The target is a DUF3060 domain-containing protein from Mycolicibacterium, and the sequence used here may be only one domain of it. Its binding site spans several strands, their adjoining loops and a short helix. The binder is a nanobody of 121 residues. All structures and binding effects below are computed predictions and may be mistaken.

Target sequence: MVAGLLTVPLAVGAPHAAAVNDDTHIVGTGVTQTLDCHGGTLFVNGSGNNITAFGTCWAVTVQGSSNTVIADTIINDVTAYGFNQTVIFHNGDPALIDVGHQLGLGNRLNKIP

Starting nanobody: QVQLVESGGRLVQTGGSLRLSCAASGDTDRIVLSGWFRQAPGKEREFVAAITTRSGFSYYADSVAGRFTISRDNAKNTVALQMNSLKPEDTAIYYCAAVVRYSRGDLSGYWGQGTQVTVSS

Residues are numbered sequentially along each chain, not by an antibody scheme. At the outset, the nanobody's CDR2 lies across the target's strands and loops around Q63, Y81 and G82. CDR1 touches target Y81 and V99, while CDR3 meets the helix at V99, Q102 and L103 and reaches the loop residue N76. Framework aromatics cover target F83, L103 and L105. Each design is compared with the working design, the best one so far.

The outcome of L33E, in CDR1, is a predicted gain in binding. The leucine touches only target V99, whereas the glutamate also lies against Y81. Elsewhere, binder T52 gains a hydrogen bond to target Q63, and binder L107 reaches target I97. The glutamate shows no hydrogen bond or salt bridge of its own, so the benefit may come from its longer, flexible side chain and a better seating of neighbouring loops. L33E enters the working design.

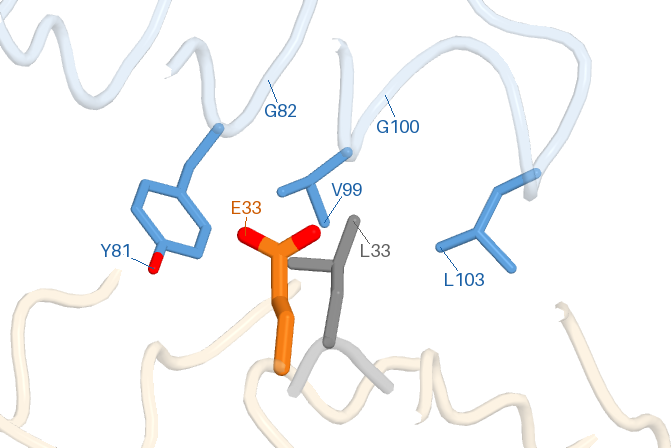
L33E beside target Y81, V99 and L103, with the old side chain in gray, the new one in orange and the target's residues in blue. In every panel, a dashed line is a polar contact in that particular model; only those that persist from model to model count as bonds in the text.

With F57Y+G109R, the binder is predicted to hold the target much less firmly. In CDR2, the tyrosine adds a hydrogen bond to the backbone of target G46 but gives up the phenylalanine's contact with N45. In CDR3, the arginine bonds to the backbone of target Q102, which the glycine only grazes. Binder E33 gains target L103, but binder A97 and W111 lose it, and binder Y59 leaves target G64. The new bonds may come at the expense of existing packing, though neither edit can be blamed alone.

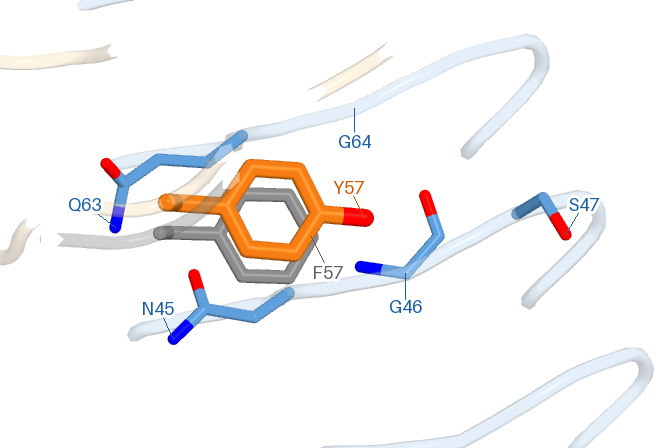
F57Y with target N45, G46, Q63 and G64.

For T53V+G109A, the predicted call is enhanced binding. Position 53, in CDR2, makes no lasting contact with the target as threonine or valine. Alanine 109 rests against target Q102, while binder A97 loses target L103. A methyl group plausibly fills a small gap beside the helix, but the valine could also help by shaping its loop, so the credit stays shared. Both edits are carried forward.

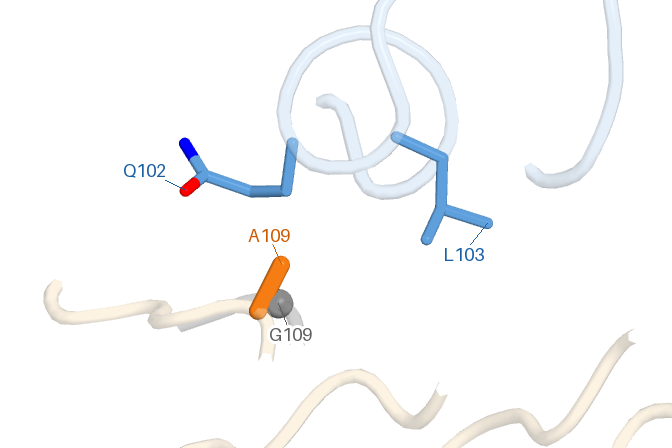
G109A with target Q102 and L103.

Judged against the working design, Y59Q+A109N confers greatly diminished predicted binding. Before the change, Y59 in CDR2 covers target G64, Y81, G82 and F83 and hydrogen-bonds to the G82 backbone, while A109 meets Q102. The variant cannot be placed reliably on the target, so its contacts are unknown. Losing the ring and enlarging residue 109 are both possible causes.

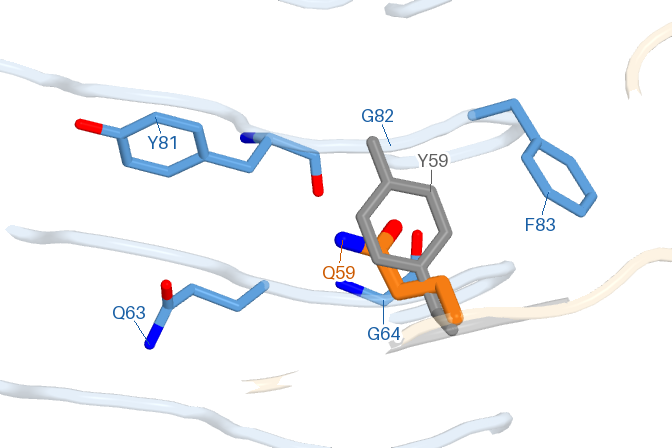
Y59Q, with the variant laid onto the earlier design's pose, near target G64, Y81, G82 and F83.

The outcome of A109Y is a large predicted loss of binding. Again no trustworthy binding arrangement emerges, but this time a single edit is responsible. The space that alanine occupies against target Q102 is probably too tight for a ring, a reading consistent with the poor showing of the pairs containing arginine or asparagine here.

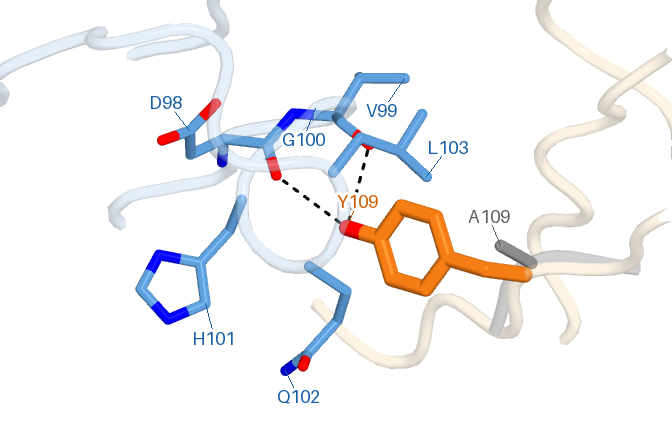
A109Y beside the target stretch from D98 to L103.

With E33L+T52V, the modelled hold on the target is far weaker. Restoring leucine removes the contact between position 33 and target Y81. Valine 52, in CDR2, still touches Y81 but lacks the hydroxyl with which threonine bonds to target Q63. Binder V32 also loses target V99, although binder F57 picks up G46. Undoing an earlier gain probably contributes, but the two effects are not separated.

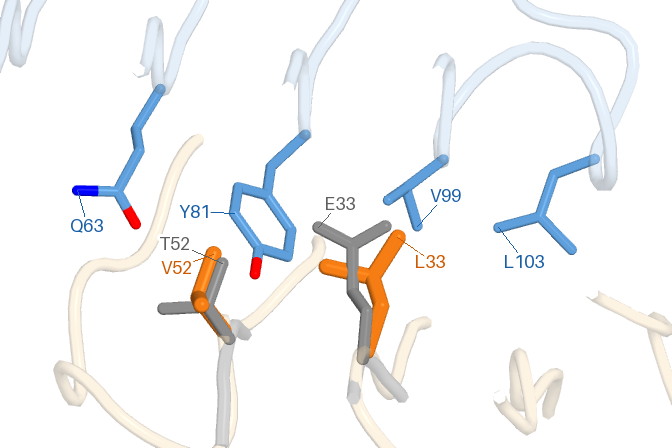
E33L+T52V with target Q63, Y81, V99 and L103.

For F57T+R104H, the prediction is sharply reduced binding. The phenylalanine spreads over target N45, Q63 and G64, whereas the threonine reaches only Q63, albeit with a hydrogen bond. In CDR3, the arginine bonds to the backbone of target N76 and lies against A95, and the shorter histidine keeps no stable contact. Binder V32 and Y59 also lose target V99 and F83, respectively. Both edits shorten the binder's reach, and either could explain the result.

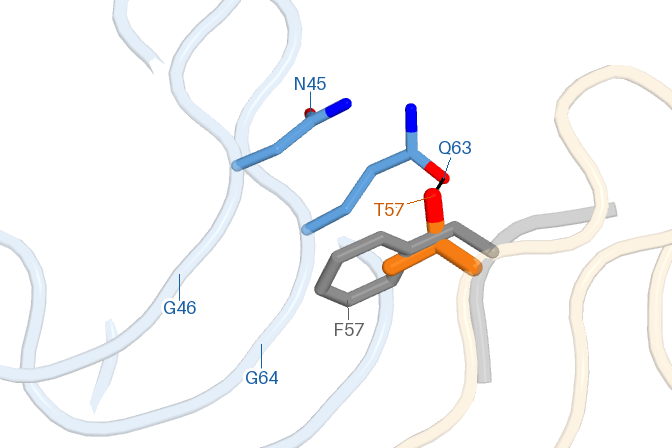
F57T with target N45, G46, Q63 and G64.

Judged against the working design, T52I confers no real change in predicted binding. The isoleucine keeps target Y81 and replaces the hydrogen bond to Q63 with nonpolar contact, while binder V32 loses target V99. The extra bulk seems to compensate for the missing hydroxyl, which suggests that the bond is dispensable. The threonine stays.

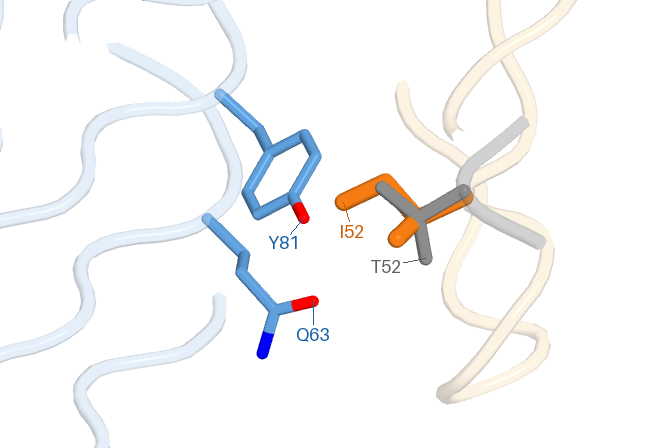
T52I with target Q63 and Y81.

The outcome of Y59L is a steep fall in predicted binding. Leucine retains only target F83, losing G64, Y81, G82 and the backbone hydrogen bond. New contacts elsewhere, including a bond from binder E33 to that same G82 backbone, do not make up for it. Glycines leave the main chain exposed, and a flat ring tipped with a hydroxyl is probably better suited to such a surface than a branched aliphatic group.

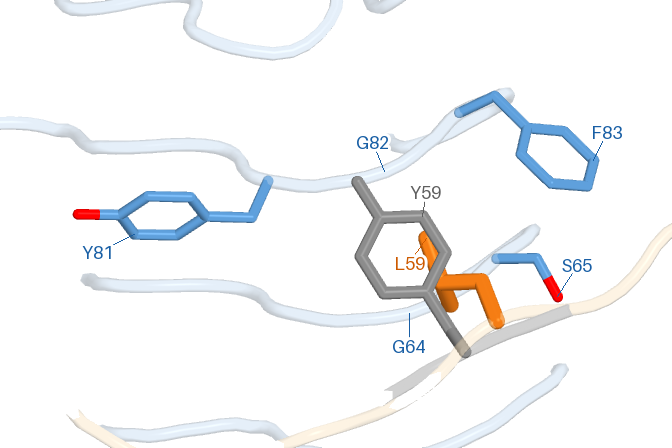
Y59L with target G64, Y81, G82 and F83.

With E33L+Y59N, the binder is expected to grip the target much less firmly. Leucine 33 again lacks the contact with target Y81, and asparagine 59 touches only F83, although binder A97 regains target L103. The pair cannot be disentangled, but the short polar side chain evidently reproduces neither the tyrosine's coverage nor its hydrogen bond.

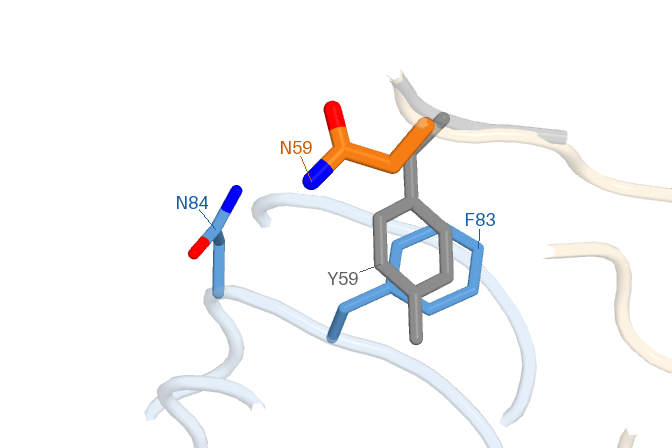
Y59N, with the old binder laid onto the new pose, near target F83 and N84.

For G105T, in CDR3, the predicted call is improved binding. The glycine has no persistent contact, whereas the threonine brushes the strand residues A95 and I97 of the target. Binder T52 also settles against target Q63. Such light contacts may not be the whole explanation, since replacing a glycine can also restrict a loop's flexibility. G105T joins the working design.

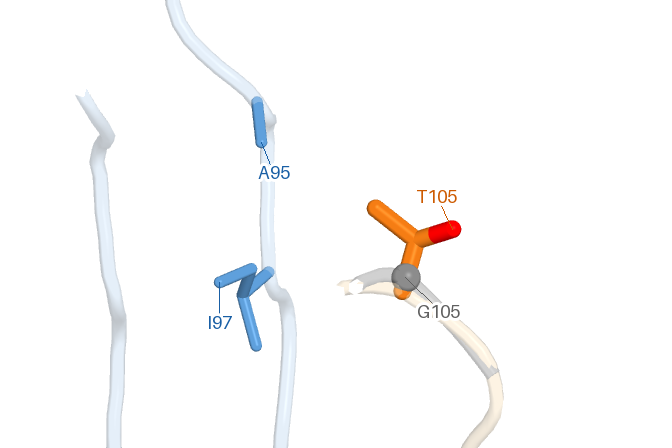
G105T with target A95 and I97.

Judged against this working design, S55N leaves predicted binding essentially unchanged. Serine and asparagine at this CDR2 position both hydrogen-bond to target Q63, whose amide can donate or accept. Either small polar residue appears adequate, and the serine is retained.

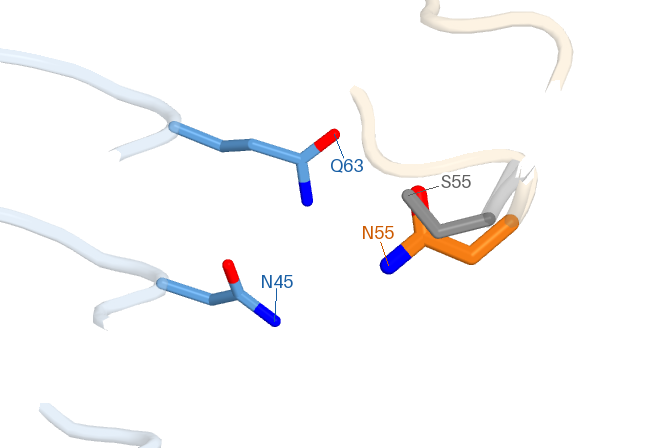
S55N with target N45 and Q63.

The outcome of V99A, in the binder's CDR3, is a major loss of predicted binding. The valine nestles against V99, Q102 and L103 of the target helix, whereas alanine reaches only L103. Binder A109 also loses target Q102. Removing the valine's branches probably leaves a hollow in this largely hydrophobic patch and loosens the packing around it.

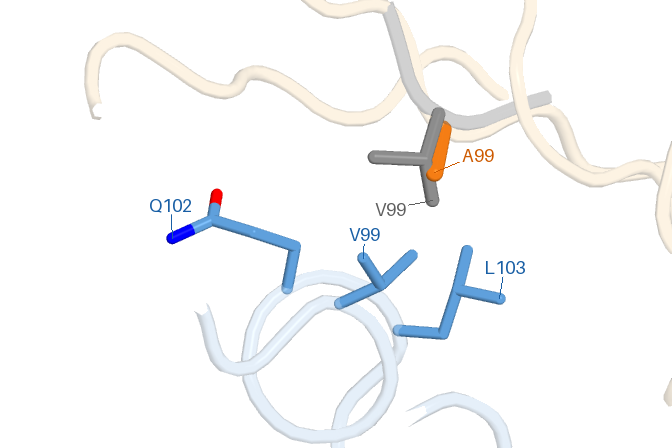
Binder V99A with target V99, Q102 and L103.

With E33P, the computed hold on the target is far weaker. Proline touches target Y81 and V99 just as glutamate does, and the only contact lost is the packing of binder T52 against target Q63. The contacts therefore explain little. Proline may distort the backbone at the end of CDR1, or the glutamate's charge may matter.

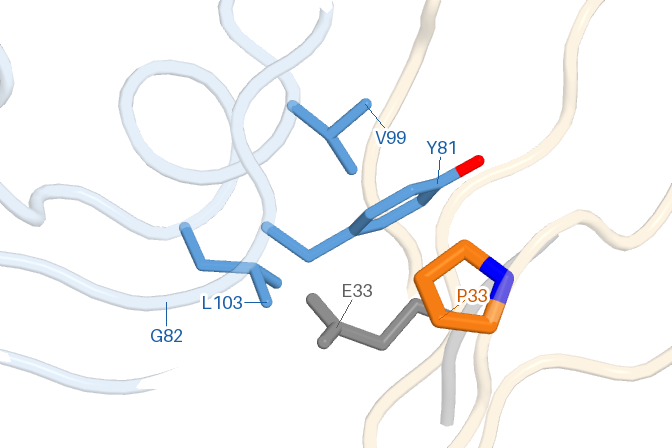
E33P with target Y81, G82, V99 and L103.

For T52I, now made alongside T105, the prediction is again no appreciable effect on binding. Isoleucine keeps the contacts with target Q63 and Y81 but not the hydrogen bond, and binder L107 loses target I97. The position thus seems to tolerate either side chain in both backgrounds, and the working design keeps threonine.

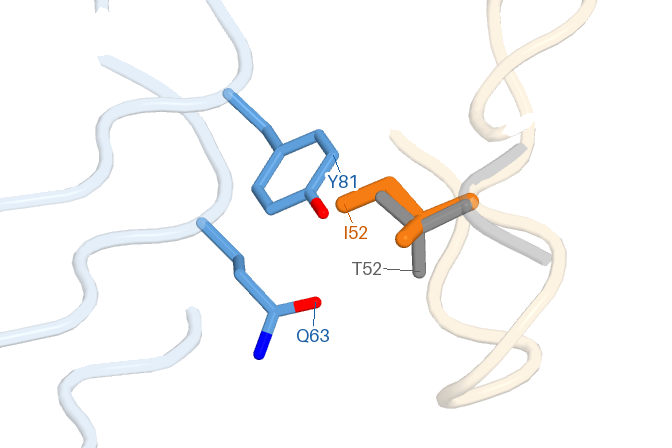
T52I with target Q63 and Y81.

Judged against the working design, E33R confers severely diminished predicted binding. The glutamate's place against target Y81 and V99 passes to a longer residue of opposite charge, and the complex can no longer be modelled with confidence. Bulk or charge could be responsible. Since leucine and proline also fare worse, the position seems to need more than simple contact with those residues.

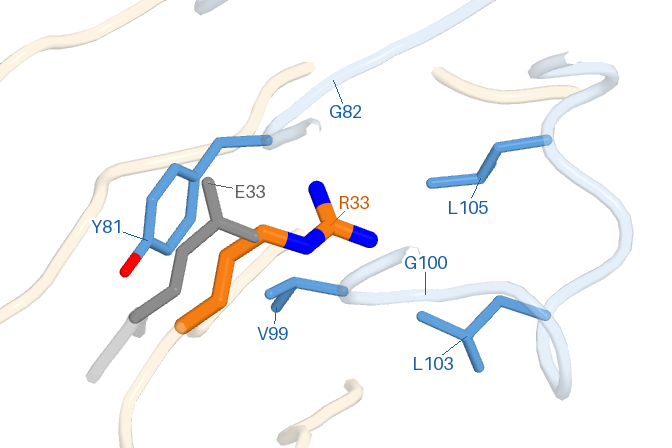
E33R with target Y81, G82, V99, L103 and L105.

The best design overall is L33E+T53V+G105T+G109A. It is predicted to bind far better than the starting nanobody, and its interface is modelled with confidence.

Final nanobody: QVQLVESGGRLVQTGGSLRLSCAASGDTDRIVESGWFRQAPGKEREFVAAITVRSGFSYYADSVAGRFTISRDNAKNTVALQMNSLKPEDTAIYYCAAVVRYSRTDLSAYWGQGTQVTVSS

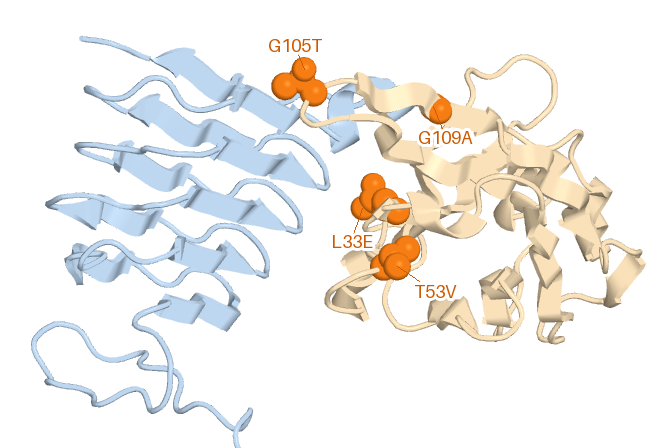
The whole final complex, with the target in pale blue, the binder in pale orange and the side chains that differ from the start as orange spheres.

Against this target, the predictions favor a binder that covers both the glycine-bearing loops and the helix. On the loops, they favor tyrosine at binder position 59, lying over target G64, G82 and F83 and bonding to the G82 backbone. On the helix, they favor valine at binder position 99, with a small residue such as alanine at 109 beside target Q102. Glutamate is the preferred residue of those tried at binder position 33, against target Y81 and V99, and threonine improves on glycine at 105. Binder F57 and R104 appear worth keeping, although they are changed only in paired edits, and the framework residues F37, F47 and W111 cover the hydrophobic patch around target L103 and L105 without being tested. There is more latitude around target Q63, where binder position 52 accepts threonine or isoleucine and 55 accepts serine or asparagine. The predictions disfavor removing the ring at 59, shrinking 99, putting bulk at 109, placing proline or arginine at 33, and trading broad packing for isolated hydrogen bonds.